# Varying a minibinder against a thioredoxin from Dielma fastidiosa

The target is a thiol-disulfide isomerase/thioredoxin from Dielma fastidiosa.

Target sequence: MKKYRFILALTCLALTGCQKAAVMNIAEDSASYDLLDLNEQKVMLSDLQGKKVYIKFWATWCPICLGGLEDVQALASEDHDFEVVTIVTPNANGEKDTDAFIDWFQGLGMDQLPVLLDENGSLAEALNVRGFPTSAFFDAGGNLIKVQPGHLDNDAITSFMDSIE

Starting binder sequence: SEHRRRMAGLRRLARARDEGDFEQYIEVVKELADAGDELAQIMYRQLQQYQEWFEEGYITEDLVQIVMDGYYDILKEAWQ

Co-folded model of the target and the binder:
Amino acid sequence: MKKYRFILALTCLALTGCQKAAVMNIAEDSASYDLLDLNEQKVMLSDLQGKKVYIKFWATWCPICLGGLEDVQALASEDHDFEVVTIVTPNANGEKDTDAFIDWFQGLGMDQLPVLLDENGSLAEALNVRGFPTSAFFDAGGNLIKVQPGHLDNDAITSFMDSIE
Amino acid sequence: SEHRRRMAGLRRLARARDEGDFEQYIEVVKELADAGDELAQIMYRQLQQYQEWFEEGYITEDLVQIVMDGYYDILKEAWQ
């Protein structure tokens, strides 16, 4: 009798461990990021130190993002124990260049939405942002607590921020 | 021709969108991306992420509908 050759189907569960983001601190790493405001002035993330921070990553071609901008603007306009910031990465993933984005955004009339431009994409890369929208949550010490893919409404954002020290 | 491919693509996207068939919608965008359309290539990469997020519960059926409506409108506007 011939012995059957046993084909080992090695199901390697690839640990999706991706991992750098677990140790990021917004204040200590702030000089690594090239962030501009809508006047093209340099912004240091360390200037946000001392409060919890919510960051929403978005893109002008992202329909889910566009549908949620008014809600995020409302969240940012309210008095909370956390800061709200939104971030766009110019010249990446089909996004407009810096000047074209600023012109486009001015046409929306959303004067109270906080927008920063991640000019070299290094912040999105450090947080492993793979799609839009994506949320990032920082404690008052500047430590990254969570990166959440997908859409969160304002109640979900506020509830999670309330759970953070 | 490129124009004929674009118009046929828009009709197929509209049908998949109107039927709520997200998988078929993605397949049509993939075909347009494989044919060399740069907007479709960008959209296809994000649609693969949205499909994964939908299966994992990170986006809802209503948000998937917003994606299908929005991408159709972007392509229609770009290809006029």

All structures and binding effects described here come from computation, not from measurement.

## 1. Binder positions 63 and 67

The first variant changes leucine 63 to isoleucine and valine 67 to lysine, both in the binder's fourth helix. Leu63 rests against target Ile64 and His151, and Val67 also meets target Ile64.

The variant is predicted to bind far more weakly than the start, and no reliable complex emerges. A charged lysine beside a hydrophobic target residue is a plausible cause, though the two substitutions cannot be separated. Neither is kept.

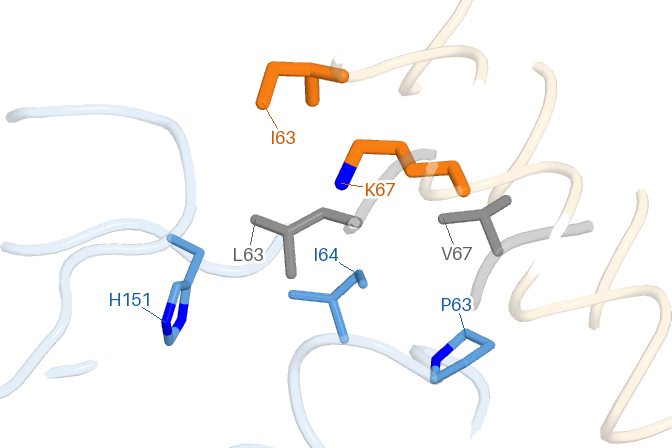
Valine 67 to lysine and leucine 63 to isoleucine, with old side chains in gray, new ones in orange, and target Pro63, Ile64 and His151 in blue. Throughout, dashed lines are the polar contacts of just the one model drawn; only those that persist from model to model count as bonds in the text.

## 2. Binder positions 58 and 71

This variant combines tyrosine 58 to lysine with tyrosine 71 to isoleucine. Tyr58, in a loop, lies against target Pro149, while Tyr71, in helix 4, lies against target Pro63.

The pair is computed to be highly unfavorable, leaving the binder's placement uncertain, so the starting design stays. Aromatic rings often stack well on proline, and losing either ring could be responsible.

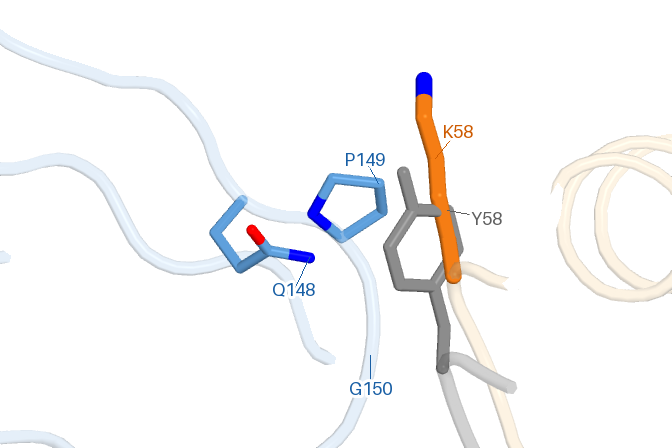
Tyrosine 58 to lysine, beside target Gln148, Pro149 and Gly150.

## 3. Binder positions 50 and 53

In helix 3, the substitutions are tyrosine 50 to leucine and tryptophan 53 to glutamine. Tyr50 touches target Ile64 and hydrogen-bonds to the backbone of target Phe132. Trp53 spreads across target Gly131, Phe132, Pro133, Pro149 and Gly150.

The modelled interface deteriorates severely, with no dependable binding position, and both substitutions are dropped. Glutamine probably cannot cover these target loops as a broad indole ring does, although the leucine may also contribute.

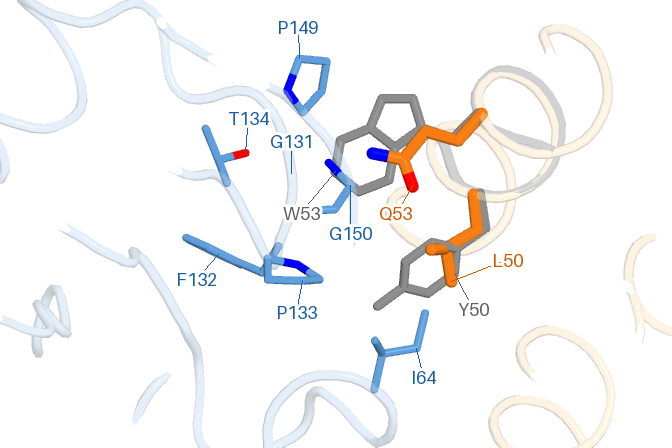
Tryptophan 53 to glutamine and tyrosine 50 to leucine, laid onto the earlier design's pose near target Ile64, Phe132, Pro133 and Pro149.

## 4. Binder position 71

Changing tyrosine 71 to phenylalanine removes only the hydroxyl from the ring that contacts target Pro63.

This variant is predicted to bind more tightly and becomes the best design so far. Phe71 keeps the proline contact and also reaches target Trp61, as binder Ile74 now does. Without its polar tip, the ring may settle more easily against these nonpolar neighbors.

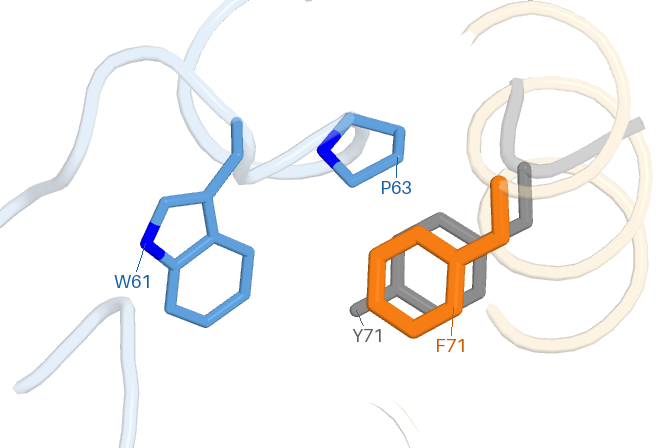
Tyrosine 71 to phenylalanine, with target Trp61 and Pro63.

## 5. Binder positions 42 and 50

With Phe71 in place, helix 3 receives isoleucine 42 to leucine and tyrosine 50 to phenylalanine. Ile42 sits against target Gly94, and Tyr50 contacts target Ile64 while bonding to the backbone of target Phe132.

Together they are computed to be very unfavorable, and neither is retained. No trustworthy complex is available to inspect. Leucine moves a branch point and phenylalanine lacks a hydrogen-bonding hydroxyl, but the contacts do not establish why such modest changes cost so much.

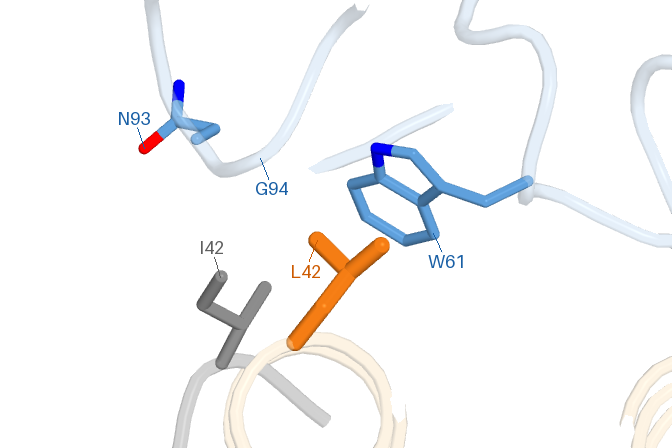
Isoleucine 42 to leucine, near target Trp61, Asn93 and Gly94.

## 6. Binder positions 58 and 71

Here tyrosine 58 to tryptophan accompanies phenylalanine 71 to isoleucine. Tyr58 leans on target Pro149, and Phe71 on target Trp61 and Pro63.

The variant is predicted to bind much more weakly, cannot be placed with confidence, and is set aside. Both variants carrying Ile71 have fared badly, which suggests that the ring matters there, but each also alters position 58.

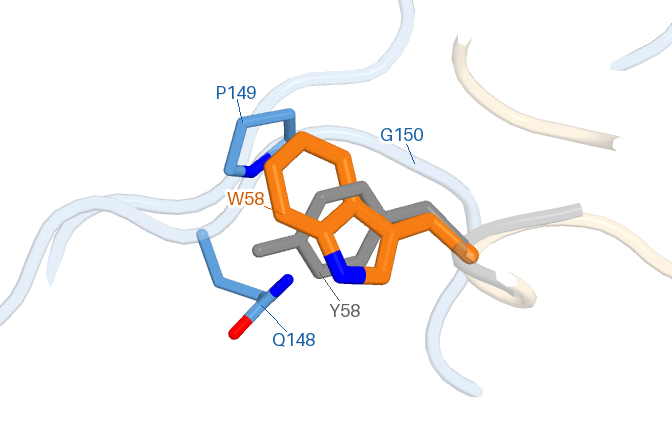
Tyrosine 58 to tryptophan, alongside target Gln148, Pro149 and Gly150.

## 7. Binder positions 46 and 53

Next come glutamine 46 to tyrosine and tryptophan 53 to methionine, both in helix 3. Gln46 touches target Trp61, and Trp53 covers the target patch around Pro133 and Pro149.

The modelled interface deteriorates sharply and has no well-defined arrangement, so the pair is discarded. Flexible methionine may be a poor replacement for a flat ring system, or tyrosine may crowd target Trp61.

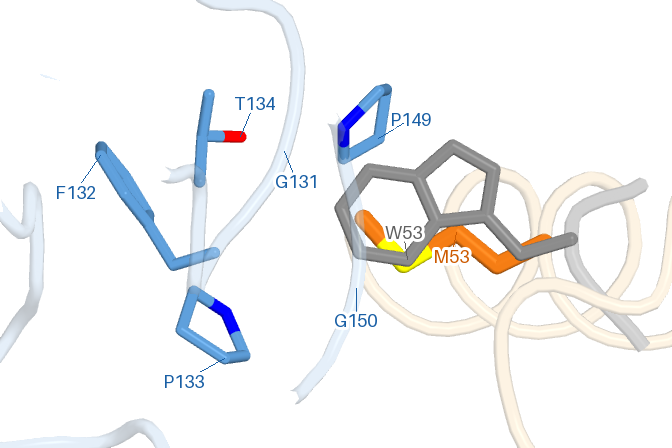
Tryptophan 53 to methionine, facing target Gly131, Phe132, Pro133, Pro149 and Gly150.

## 8. Binder position 71

The only substitution is phenylalanine 71 to valine, replacing the ring that meets target Trp61 and Pro63.

It is computed to be strongly unfavorable, and the binder finds no convincing position. Valine is hydrophobic but short and branched near the backbone, so it probably cannot span the same surface. With this position changed alone, the case for keeping Phe71 is clearer.

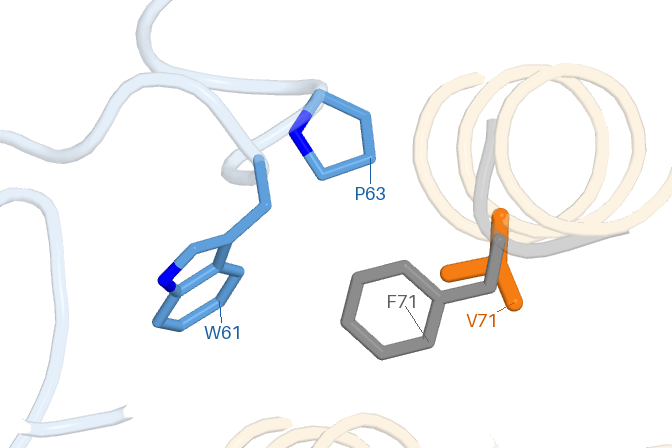
Phenylalanine 71 to valine, next to target Trp61 and Pro63.

## 9. Binder position 70

This variant changes glycine 70 to phenylalanine in helix 4, where the glycine only grazes target Pro63.

The result is predicted to bind far more weakly, and its contacts cannot be assigned reliably. A glycine at an interface can allow a helix to approach closely, and a large ring here may obstruct that approach. Gly70 stays.

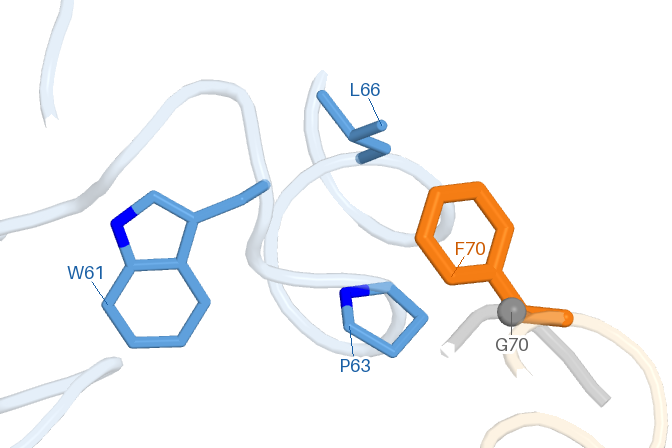
Glycine 70 to phenylalanine, near target Trp61, Pro63 and Leu66.

## 10. Binder position 49

In helix 3, glutamine 49 to valine replaces a residue in only marginal contact with target Arg130 and Gly131.

The modelled interface improves greatly, making this the best design so far. Val49 nestles against target Arg130, and binder Glu52 gains a salt bridge to the same residue. Arginine has a nonpolar stem as well as a charged tip, so the compact valine may support the stem while the tip pairs with glutamate.

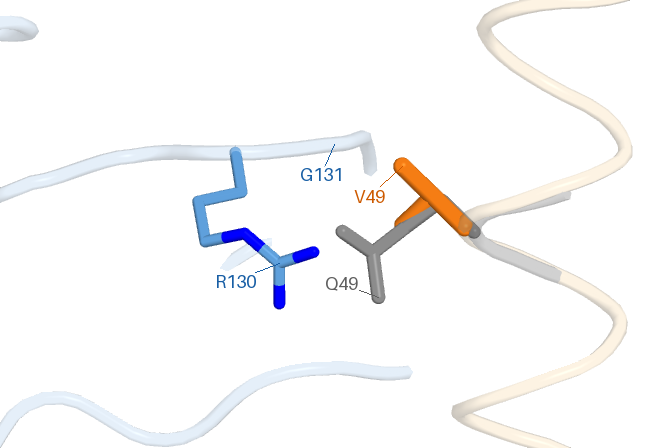
Glutamine 49 to valine, with target Arg130 and Gly131.

## 11. Binder positions 43 and 74

The design carrying Val49 and Phe71 now receives methionine 43 to lysine and isoleucine 74 to glutamine. Met43, in helix 3, has no consistent target contact, while Ile74, in helix 4, rests on target Trp61.

The combination is computed to be favorable, and both substitutions enter the best design so far. Gln74 still lies against target Trp61 and adds a hydrogen bond to its backbone, whereas Lys43 only brushes that residue. Elsewhere, binder Gln46 bonds to the backbone of target Asn93 and binder Tyr50 meets target Trp61, while binder Ile42 eases away from target Gly94. The added hydrogen bonds may explain the gain, but neither substitution can be credited alone.

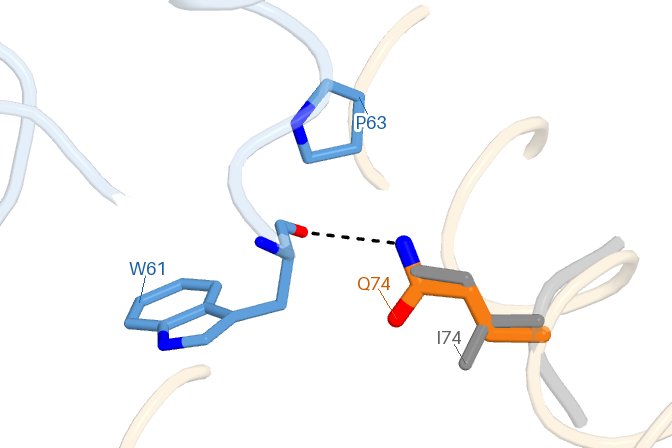
Isoleucine 74 to glutamine, beside target Trp61 and Pro63.

## 12. Binder positions 27 and 63

This variant pairs glutamate 27 to arginine with leucine 63 to aspartate. Glu27, in helix 2, makes no lasting contact with the target, and Leu63 touches target Ile64 and His151.

Predicted binding is essentially unchanged, and the pair is not adopted. Arg27 likewise stays out of the interface, while Asp63 keeps contact with target Ile64 but loses His151. Tolerating a charge suggests that binder position 63 lies at a partly exposed edge.

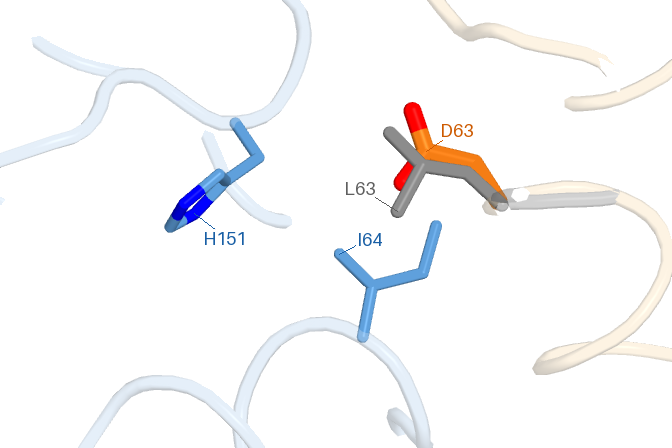
Leucine 63 to aspartate, with target Ile64 and His151.

## 13. Binder position 71

Phenylalanine 71 to methionine puts a flexible chain in place of the ring lying against target Trp61 and Pro63.

The variant is predicted to bind more weakly, so Phe71 remains. Met71 makes only a glancing contact with target Pro63 and no longer engages Trp61. Length and hydrophobicity apparently do not make up for a flat aromatic face.

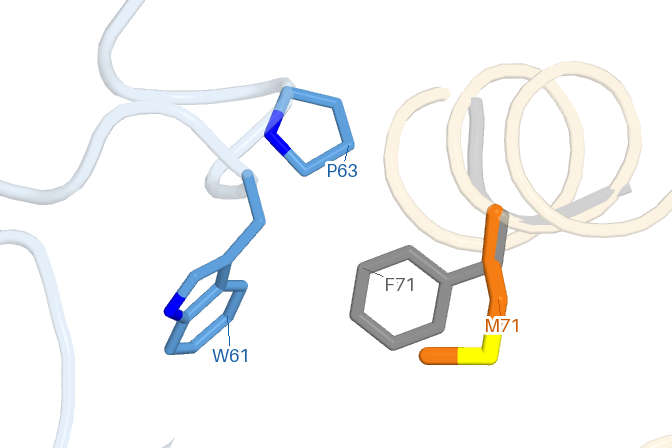
Phenylalanine 71 to methionine, near target Trp61 and Pro63.

## 14. Binder positions 42 and 52

Isoleucine 42 to leucine returns, now with glutamate 52 to leucine. In helix 3, Ile42 lightly touches target Gly94, and Glu52 forms the salt bridge with target Arg130.

The pair is computed to be about neutral and is not carried forward. Leu42 sits more fully against target Gly94, but Leu52 has no stable partner and binder Val49 loses its contact with target Arg130. A gain may offset a loss, or these contacts may matter little here. Leu42, part of the poorly faring variant 5, is evidently tolerable in this setting.

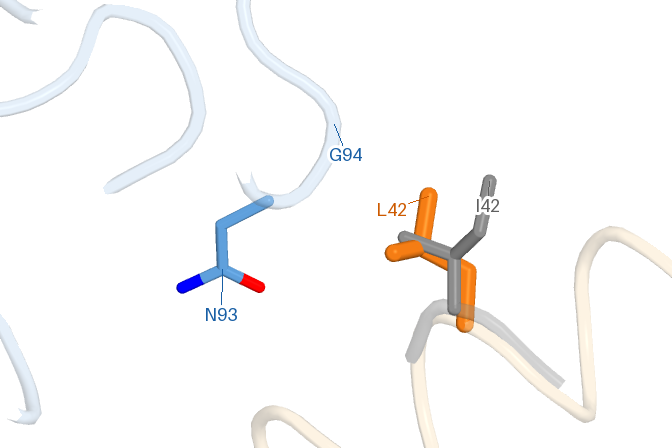
Isoleucine 42 to leucine, beside target Asn93 and Gly94.

## 15. Binder position 71

Changing phenylalanine 71 to arginine introduces a long, charged side chain where the ring meets target Trp61 and Pro63.

The modelled interface deteriorates greatly, and the substitution is rejected. Arg71 merely skims those residues, and binder Val49 loses its hold on target Arg130. Although arginine can stack on tryptophan, this site seems to prefer an uncharged ring.

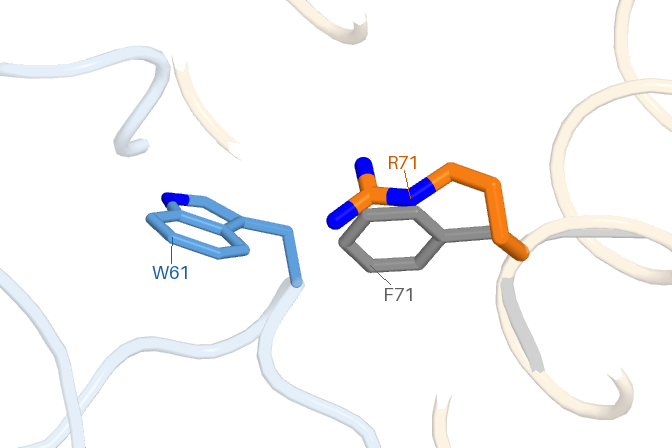
Phenylalanine 71 to arginine near target Trp61, with the old binder laid onto the new pose.

## 16. Binder position 69

Aspartate 69 to glutamate lengthens a helix 4 side chain that has no persistent target contact.

The variant is predicted to bind about as tightly as the best design so far, which keeps Asp69. Glu69 does not engage the target either, and preserving the charge outside the contact surface probably disturbs little.

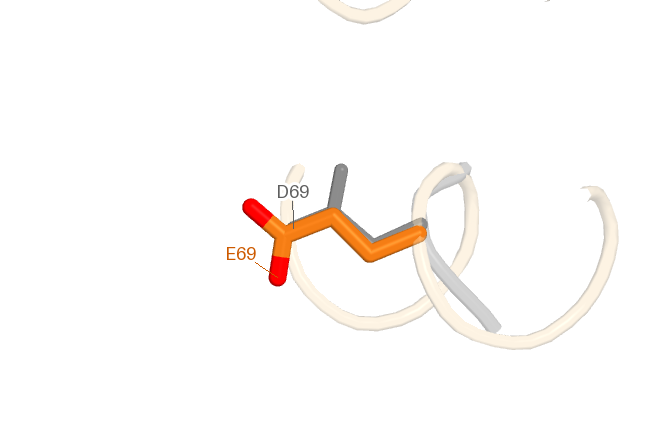
Aspartate 69 to glutamate, with no target residue close enough to be drawn.

## 17. Binder positions 50 and 66

Here tyrosine 50 to phenylalanine joins isoleucine 66 to valine. Tyr50 contacts target Trp61 and bonds to the backbone of target Phe132, while Ile66, in helix 4, touches target Pro63 and Ile64.

Overall the modelled interface holds steady, and neither substitution is taken up. Phe50 loses the hydrogen bond but lies against target Trp61 and Ile64, and Val66 keeps the contacts of Ile66. Binder Ile59 gains contact with target Ile64, while binder Val49 parts from target Arg130. Extra nonpolar contact may compensate for the missing hydroxyl, so its loss alone is an unlikely explanation for variant 5.

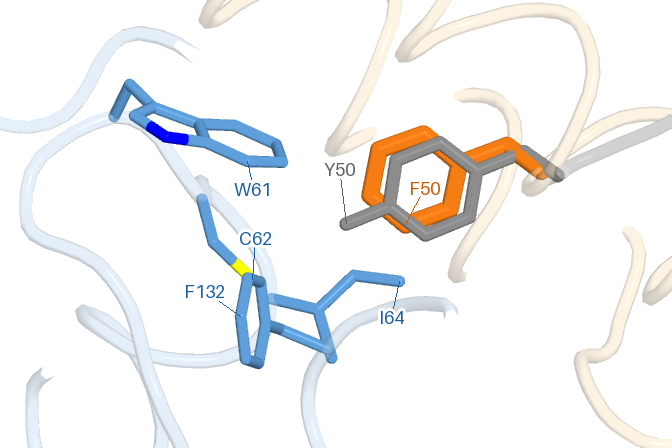
Tyrosine 50 to phenylalanine, among target Trp61, Cys62, Ile64 and Phe132.

## The best design and what the target wants

The best design overall is variant 11, which carries methionine 43 to lysine, glutamine 49 to valine, tyrosine 71 to phenylalanine and isoleucine 74 to glutamine. It is predicted to bind far more tightly than the start, with a confidently modelled interface.

Final binder sequence: SEHRRRMAGLRRLARARDEGDFEQYIEVVKELADAGDELAQIKYRQLQVYQEWFEEGYITEDLVQIVMDGFYDQLKEAWQ

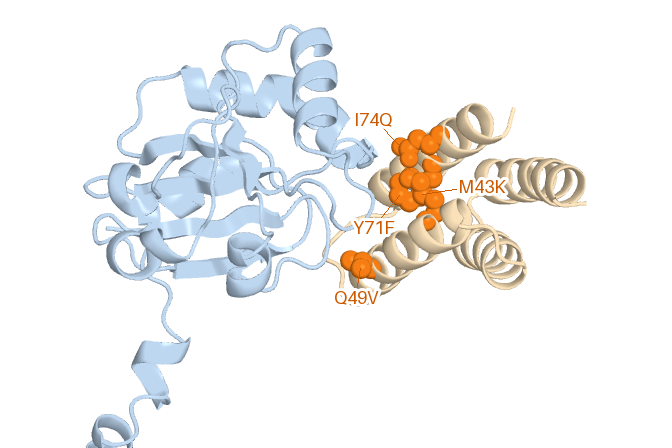
The whole final complex, with the target in pale blue, the binder in pale orange, and side chains that differ from the start as orange spheres.

The predictions favor a binder whose third and fourth helices present a largely nonpolar face to the target's Trp61, Pro63 and Ile64. The clearest preference is for an aromatic ring at binder position 71, where phenylalanine surpasses tyrosine, methionine, valine and arginine. Nearby, the favored design has hydrophobic side chains at 66 and 67 and a glycine at 70. Binder Trp53 and Tyr58 cover the target surface around Pro133 and Pro149 and appear worth keeping, although they are only ever replaced alongside other residues.

Around this core, the predictions favor a compact valine at binder position 49 against target Arg130, accompanied by a salt bridge from binder Glu52. Binder Gln46, Tyr50 and Gln74 combine contact with target Trp61 and hydrogen bonds to the target backbone. The salt bridge and the Tyr50 hydroxyl can each be lost in a paired substitution at little predicted cost, and binder positions 27, 63 and 69 also tolerate change.

The predictions argue most directly against removing the ring at binder position 71 or placing a bulky one at 70. With less certainty, they also discourage a charge at 67 and smaller, nonaromatic side chains at 53.